The starting design is an antibody Fv that sits with its heavy chain mainly against the helices of a bacterial HicA-family addiction module toxin and its light chain against the strands and an adjoining loop. All structures and binding outcomes here are computed predictions, not measurements.

Target: MTRLPRVTGKDVLRALKRLDFQVDHIEGSHHYLRRRGGGRLVTVPVHAGETLTPKTLKTILDQAELSVDELREIFRAKKGRTRAEQEQ

Starting design: VH: QVQLVESGGGVVRPGRSLRLSCAASGFTVGNSTMNWVRQAPGKGLEWVAYIEGLIPKAYYRDSVKGRFTISRDDSKNTLYLQMNSLRTEDTAVYYCARYLSFDDDPEDDEDTEDVWGLGTTVTVSS VL: DIVMTQSPLSLSVTPGEPASISCRSSQSVMGRYGDSLLDWYLQKPGHSPQLLIYLATNRASGVPDRFSGSGSGTEYTLKISRVEAEDVGVYYCMQTYEFPFTFGQGTKLEIK

Predicted starting complex, target first:
């Protein structure tokens, strides 16, 4: 079992926007996101400075249809140069 | 210099296949949301297919679903559109395009400009 | 499918005069507090499309400030404060709220 990263709701919002999710609506601290073009709503609670509980993060990943490893890849990814260009 | 160059268009009979290529330079295609958009002669723009970057998922307009496959080869930094069972209504100029995306990363020198290729022409006629 | 309806379908403008193009969607292309997933493109004669406005109101990089977008819900407008000769072409709105992504029919802008 891959260990869950320690991330805030804001960190998760940023990661989801890299996958072209957009905010559908907000109610209170809860941000509801959907992939561009539609799909399941992903509910992200956003509280300043607070890391998400493991249960909440797992629920978000299930709603977004992402694995923990995929989430980590999103955090590591950089825009721009190709892999070959980056390695030179 | 961000650039997309399409190739692989041609004239084919209905029922045949073509594979379009879209070579990218100046950015990593696997990190970007990529699209194919087509334009029939004298007509407007029509979205065809979409592939998400980073974690690839593909989506299609209904009229091409099951016949067309969008894919990419990260080692060649190239996007593809495999078009099977072509029909006369698939006749168009096919553009590949990168949609604009934001990631809120302060280290990125973000550019709010999209990228389109020049297009490649597919003609399906008997 | 969300139908995007543009008005007018053609427009003839004297250089230096304003132009306005509307785009109506058959259903909302935004959430309650979210962005409008409505973009504007220009296709100049003989060229591929280029993005002008994204998320209804934001100018893309390199787009002159004479272009502006507005609207919400189902009604959106692209305005050009002073039309120049280089603005000739076909303008399209596009929604990306729901698959399939759909374009308006296009508005051809010409110079008188």
């Amino acid at each position: 079992m891959t260990r869950l990263p320690r991330v805030t709701g804001k960190d998760v919002l940023r990661a989801l926007k890299r996958l072209d999710f957009q905010v559908d609506h907000i109610e209170g601290s809860h941000h509801y996101l959907r992939r561009r073009g539609g799909g399941r709503l992903v509910t992200v609670p956003v509280h300043a400075g607070e890391t998400l509980t493991p249960k909440t993060l797992k629920t978000i990943l299930d709603q977004a249809e992402l694995s923990v490893d995929e989430l980590r890849e999103i955090f590591r990814a950089k825009k721009g140069r190709t892999r070959a260009e980056q390695e030179q | 210099q961000v650039q997309l160059v399409e190739s692989g268009g041609g004239v084919v009979r209905p029922g045949r296949s073509l594979r379009l290529s879209c070579a990218a330079s100046g950015f990593t295609v696997g990190n970007s949301t990529m699209n194919w958009v087509r334009q029939a002669p004298g007509k407007g723009l029509e979205w065809v297919a979409y592939i998400e970057g980073l974690i690839p998922k593909a989506y299609y307009r209904d009229s091409v679903k099951g016949r067309f496959t969008i894919s990419r080869d990260d080692s060649k930094n190239t996007l593809y559109l495999q078009m099977n069972s072509l029909r006369t209504e698939d006749t168009a100029v096919y553009y590949c395009a990168r949609y604009l995306s934001f990631d809120d990363d302060p280290e990125d020198d973000e550019d709010t400009e999209d990228v389109w290729g020049l297009g490649t022409t597919v003609t399906v006629s008997s | 499918d969300i139908v995007m309806t543009q008005s007018p379908l053609s427009l003839s403008v004297t250089p230096g005069e304003p132009a306005s193009i509307s785009c109506r969607s058959s259903q909302s292309v935004m959430g309650r507090y979210g962005d409008s997933l409505l973009d504007w493109y220009l296709q100049k004669p003989g060229h591929s499309p280029q993005l002008l406005i994204y998320l209804a109101t934001n100018r893309a990089s390199g787009v002159p400030d004479r272009f502006s977008g507005s609207g919400s819900g189902t009604e959106y407008t692209l305005k050009i404060s002073r039309v120049e000769a280089e603005d000739v072409g076909v303008y399209y709105c596009m929604q990306t709220y729901e698959f399939p992504f759909t374009f308006g029919q296009g508005t051809k802008l010409e110079i008188k």

H: and L: mark the binder's heavy and light chains, target residues have no prefix, and numbering is sequential along each chain. H:Leu54 and H:Ile55 cover a hydrophobic patch around Leu19 and Ile74, acidic CDR-H3 reaches Arg14 and Arg18, CDR-L1 meets Asp24, and CDR-L3 follows the loop from Arg36 to Gly38. Each step mutates the template, meaning the best design so far.

Q: H:Lys57 lies against the like-charged Arg35 and hydrogen-bonds to the Glu65 backbone. What does H:Lys57→Tyr do?

A: It is computed to be unfavorable. The variant cannot be placed reliably, so its contacts offer no explanation.

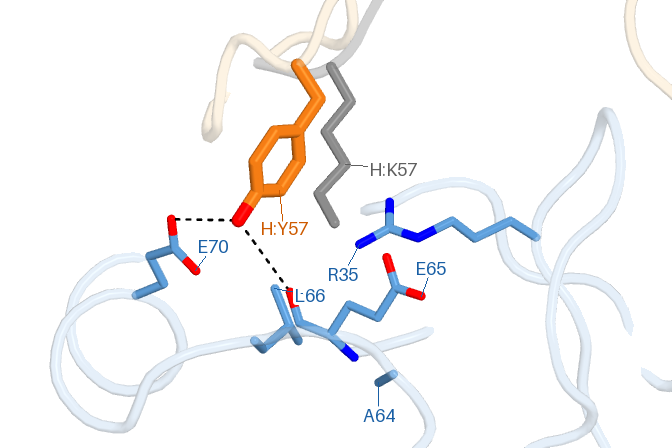
H:Lys57→Tyr near Arg35 and Glu65, with the old side chain gray, the new one orange and target residues blue. Throughout, dashed lines are the polar contacts of just the one model drawn; a bond that most other predictions lack is treated as absent in the text.

Q: How does H:Ile55→Asn fare, where isoleucine touches Leu19, Glu70 and Ile74?

A: This mutation is computed to be strongly unfavorable. No dependable pose emerges, but a polar amide probably suits this largely hydrophobic patch poorly.

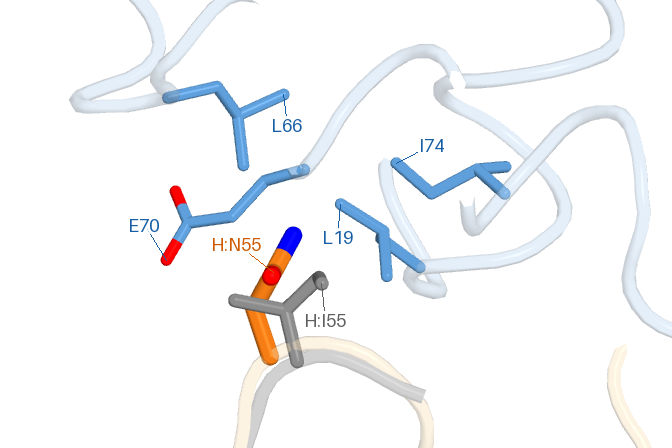
H:Ile55→Asn, overlaid on the earlier pose, beside Leu19, Leu66, Glu70 and Ile74.

Q: H:Asp108, in CDR-H3, only grazes Lys79. What follows from H:Asp108→Thr?

A: The computed effect is neutral, and the template stays. Threonine finds no lasting partner, and the aspartate apparently contributes little in this pose.

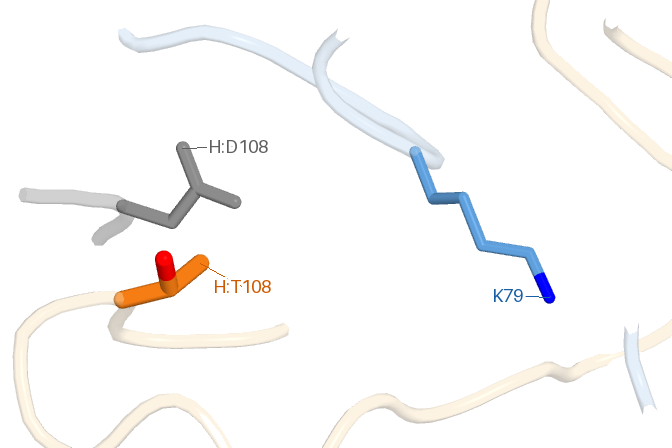
H:Asp108→Thr shown with Lys79.

Q: What about L:Gly31→Leu, at a CDR-L1 glycine that scarcely reaches Asp24?

A: It is computed to be strongly favorable and enters the template. Leucine rests against Arg34 and the pose shifts, with H:Asp108 gaining a salt bridge to Lys79 and H:Tyr50 losing its hydrogen bond to Asp20. The added side chain likely fills empty space over the target's strands.

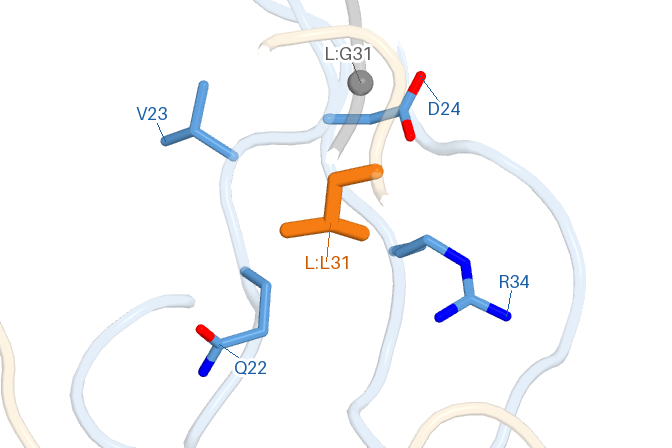
L:Gly31→Leu among Gln22, Val23, Asp24 and Arg34.

Q: L:Leu31 now contacts Arg34, and L:Leu37 contacts Gln22. What comes of L:Leu31→Gly + L:Leu37→Ile?

A: The pair is computed to be strongly unfavorable. Isoleucine still meets Gln22, but glycine gives up Arg34, and L:Arg32 loses hydrogen bonds to Asp24 and His25. Given the previous step, removing L:Leu31 is the likelier cause.

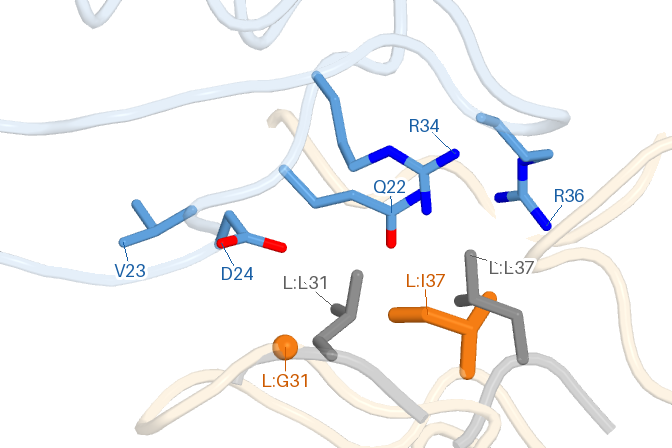
L:Leu31→Gly + L:Leu37→Ile with Gln22, Asp24, Arg34 and Arg36.

Q: H:Leu54 nestles against Arg18, Leu19 and Ile74, while L:Tyr97 lies on Arg34 and bonds through its backbone to Arg34 and Gly38. How does H:Leu54→Gly + L:Tyr97→Leu compare?

A: Together they are computed to be strongly unfavorable. The pose shifts, glycine merely brushes Glu73, and H:Ile55 loses Ile74. L:Leu97 leaves Arg34 but makes backbone bonds to Gly37 and Gly38. Uncovering the hydrophobic patch is a plausible cost, though this step cannot separate the mutations.

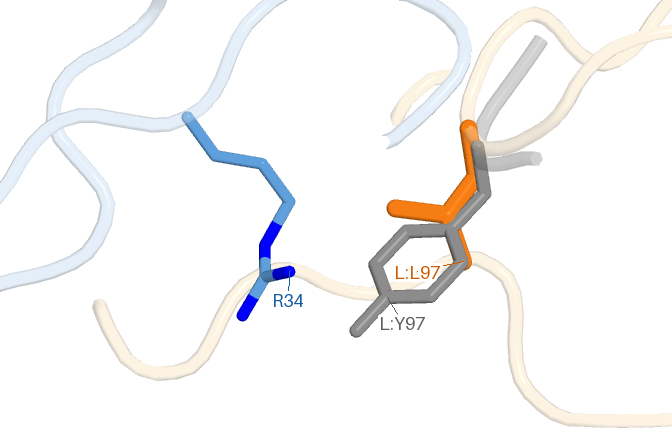
L:Tyr97→Leu beside Arg34.

Q: What happens with H:Tyr50→Ser + H:Leu54→Phe, changing a tyrosine that skims Asp20 and Arg36 along with that same leucine?

A: The combination is computed to be favorable, and both mutations carry forward. Serine has no stable contact, while phenylalanine keeps the leucine's partners and adds Glu73 and Ala77. Broader coverage of the helices may explain the gain, although neither mutation is tested alone.

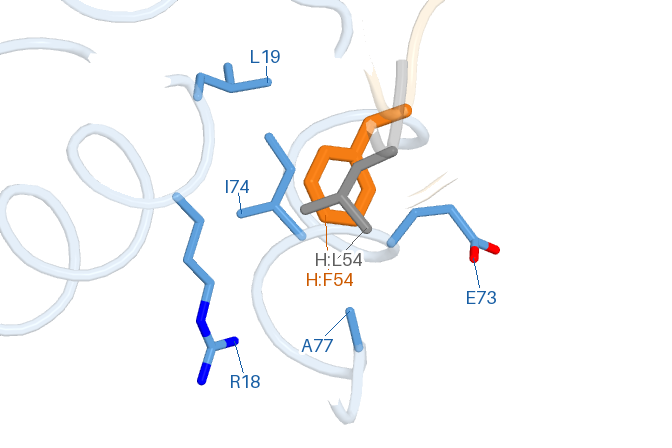
H:Leu54→Phe amid Arg18, Leu19, Glu73, Ile74 and Ala77.

Q: H:Asp108 now pairs with Arg18 and touches Lys79, and L:Tyr97 still lies on Arg34. What does H:Asp108→Gln + L:Tyr97→Ser bring?

A: The result is computed to be strongly unfavorable. Glutamine hydrogen-bonds to the Lys79 backbone but forfeits the salt bridge, and serine retains only the backbone bond to Gly38. Either the lost charge or the lost bulk could be responsible.

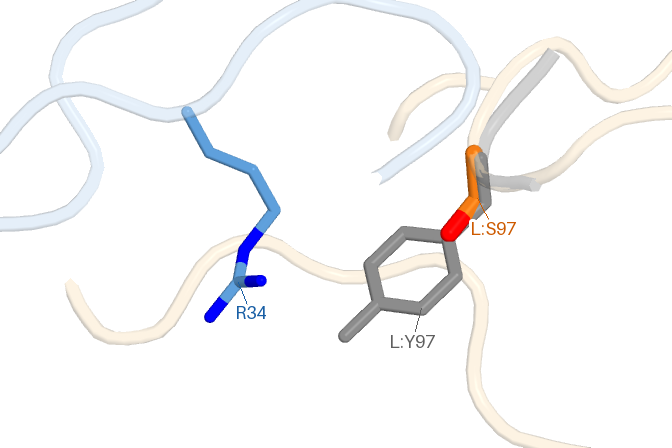
L:Tyr97→Ser next to Arg34.

Q: H:Gly26, in CDR-H1, has only glancing contact with Gly80 and Arg81. How does H:Gly26→Gln turn out?

A: It is computed to be neutral and is not kept. Glutamine leans on Arg81 while H:Asp103 loses a salt bridge to Lys79, perhaps an even trade.

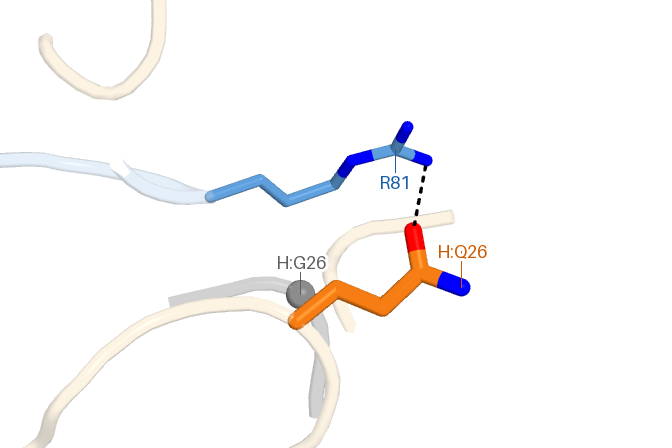
H:Gly26→Gln near Arg81.

Q: L:Tyr33 spans Asp24, His25 and Ile26, and H:Asp108 engages Arg18 and Lys79. What of H:Asp108→Asn + L:Tyr33→Asn?

A: Neutral is the computed verdict, so the template stands. H:Asn108 hardly reaches the target, while L:Asn33 keeps a backbone bond to Asp24 and adds a hydrogen bond to the Val23 backbone. Neither the charge nor the ring appears essential here.

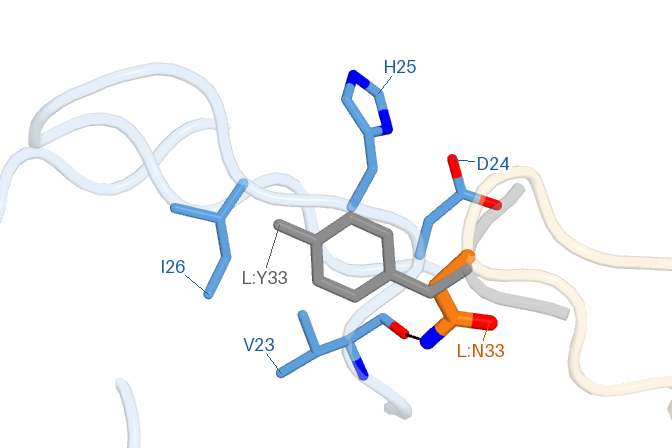
L:Tyr33→Asn alongside Val23, Asp24, His25 and Ile26.

Q: H:Thr33 just brushes Asp20, and L:Tyr33 covers Asp24 through Ile26. What is the effect of H:Thr33→Lys + L:Tyr33→Ser?

A: This pair is computed to be favorable and joins the template. Lysine forms a salt bridge with Asp20 and a hydrogen bond to the Arg36 backbone, while serine keeps just the backbone bond to Asp24. CDR-H3 also gains hydrogen bonds to Lys79 and Arg81. The new charge pair is a plausible contributor, but the credit cannot be divided.

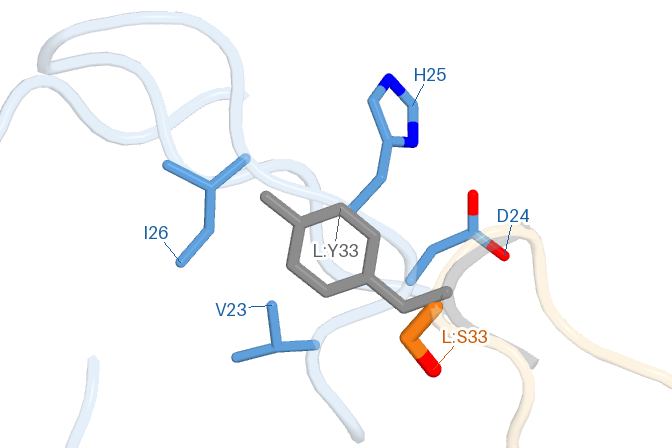
L:Tyr33→Ser with Val23, Asp24, His25 and Ile26.

Q: L:Phe99 rests on Gly37 and shares a backbone hydrogen bond with it. What does L:Phe99→Trp change?

A: The swap is computed to be neutral and is left behind. Tryptophan makes the same contacts, suggesting that the larger ring finds nothing more to cover.

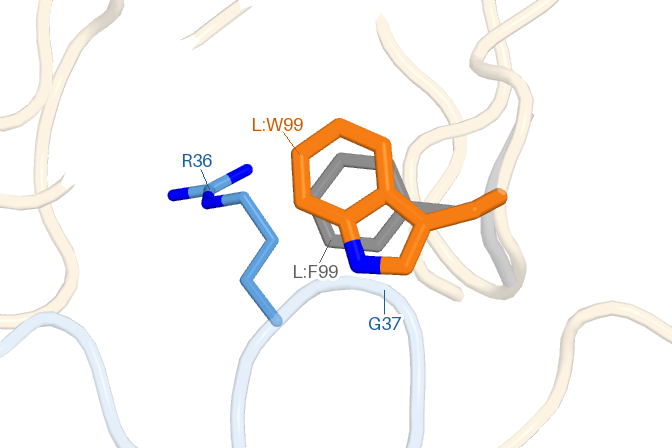
L:Phe99→Trp by Arg36 and Gly37.

Q: H:Tyr59 grazes Arg35, while L:Arg32 contacts Asp24 and His25 and forms a salt bridge with Glu27. How about H:Tyr59→Glu + L:Arg32→His?

A: With a neutral computed outcome, neither is adopted. Glutamate has no steady partner. Histidine loses Glu27 but adds a hydrogen bond to Asp24, which may compensate.

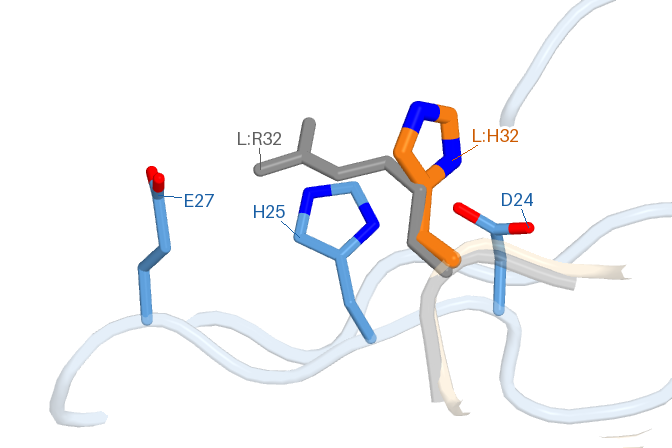
L:Arg32→His near Asp24, His25 and Glu27.

Q: H:Lys57 now forms a salt bridge with Glu65, and H:Phe102 sits against Phe21, Gln22 and Arg36. Where does H:Lys57→Ala + H:Phe102→Tyr lead?

A: The step is computed to be neutral, leaving the template unchanged. Alanine loses touch with the target, and tyrosine exchanges the Phe21 contact for a hydrogen bond to Arg36. The lysine seems dispensable in this setting, so the earlier cost of H:Tyr57 may reflect its bulk.

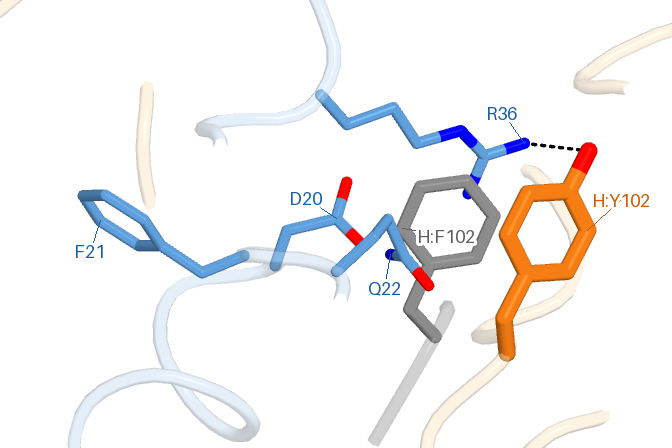
H:Phe102→Tyr among Asp20, Phe21, Gln22 and Arg36.

Q: H:Phe54 covers Arg18, Leu19, Ile74 and Ala77, and L:Thr96 hydrogen-bonds to Arg36 and Gly37. What results from H:Phe54→Tyr + L:Thr96→Ser?

A: These mutations are computed to be neutral and are not retained. Tyrosine loses Leu19 and serine loses the Arg36 hydrogen bond, but their other contacts persist, probably because both resemble the residues they replace.

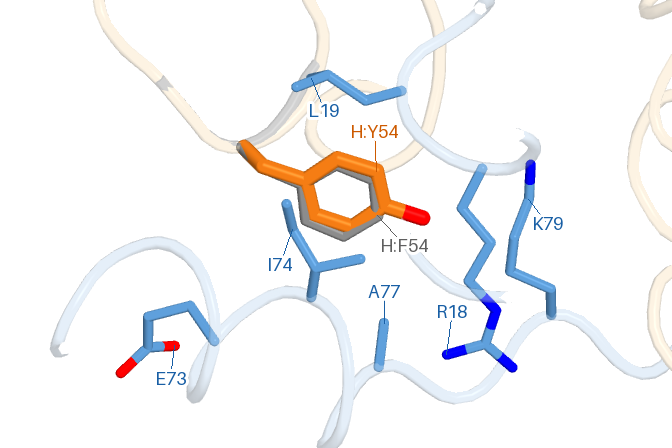
H:Phe54→Tyr with Arg18, Leu19, Ile74 and Ala77.

Q: L:Tyr97 contacts Arg34 and Gly38. What does L:Tyr97→Leu do by itself?

A: Alone it is computed to be neutral, and tyrosine stays. Leucine again gives up Arg34 while bonding to the Gly37 and Gly38 backbones. This points to H:Leu54→Gly as the main cost in their earlier pairing, although the template has since changed.

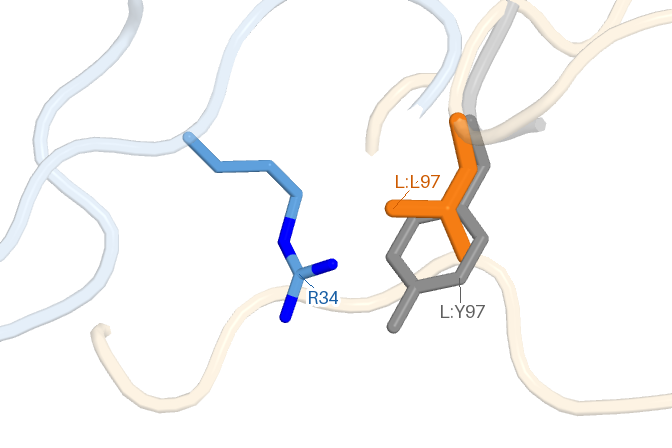
L:Tyr97→Leu shown with Arg34.

The best design overall carries L:Gly31→Leu + H:Tyr50→Ser + H:Leu54→Phe + H:Thr33→Lys + L:Tyr33→Ser. It is computed to be far more favorable than the start, with a confidently predicted interface.

Best design: VH: QVQLVESGGGVVRPGRSLRLSCAASGFTVGNSKMNWVRQAPGKGLEWVASIEGFIPKAYYRDSVKGRFTISRDDSKNTLYLQMNSLRTEDTAVYYCARYLSFDDDPEDDEDTEDVWGLGTTVTVSS VL: DIVMTQSPLSLSVTPGEPASISCRSSQSVMLRSGDSLLDWYLQKPGHSPQLLIYLATNRASGVPDRFSGSGSGTEYTLKISRVEAEDVGVYYCMQTYEFPFTFGQGTKLEIK

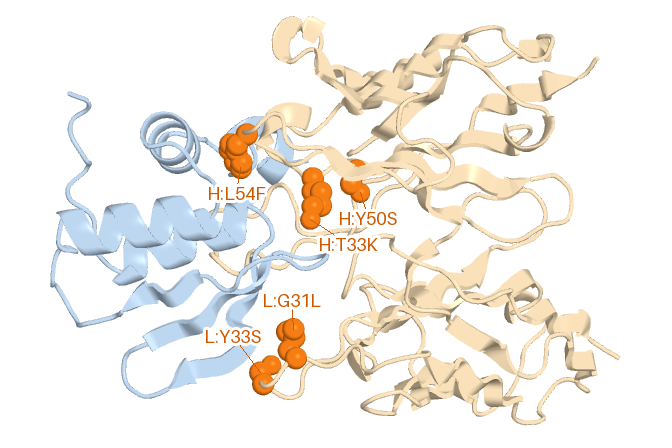
The whole final complex, with the target pale blue, the binder pale orange and side chains that differ from the start as orange spheres.

Against this target, the predictions favor substantial hydrophobic side chains on the helical patch around Leu19 and Ile74, as H:Phe54 and H:Ile55 supply. They also favor L:Leu31 over the strands, the clearest single gain, which ends up against Gln22 and Asp24. Around these sit complementary charges: H:Lys33 with Asp20, H:Glu52 with Arg35, and the CDR-H3 aspartates with Lys17, Arg18 and Lys79. CDR-L3 holds Gly37 and Gly38 through backbone bonds and tolerates several side-chain swaps, and a small serine suffices at L:33 for the backbone bond to Asp24.

The predictions argue against asparagine at H:55, tyrosine at H:57 and glycine at L:31. From paired mutations only, they also discourage glycine at H:54 and possibly a residue as small as serine at L:97. Extra bulk at H:26 or L:99 brings no predicted gain in binding.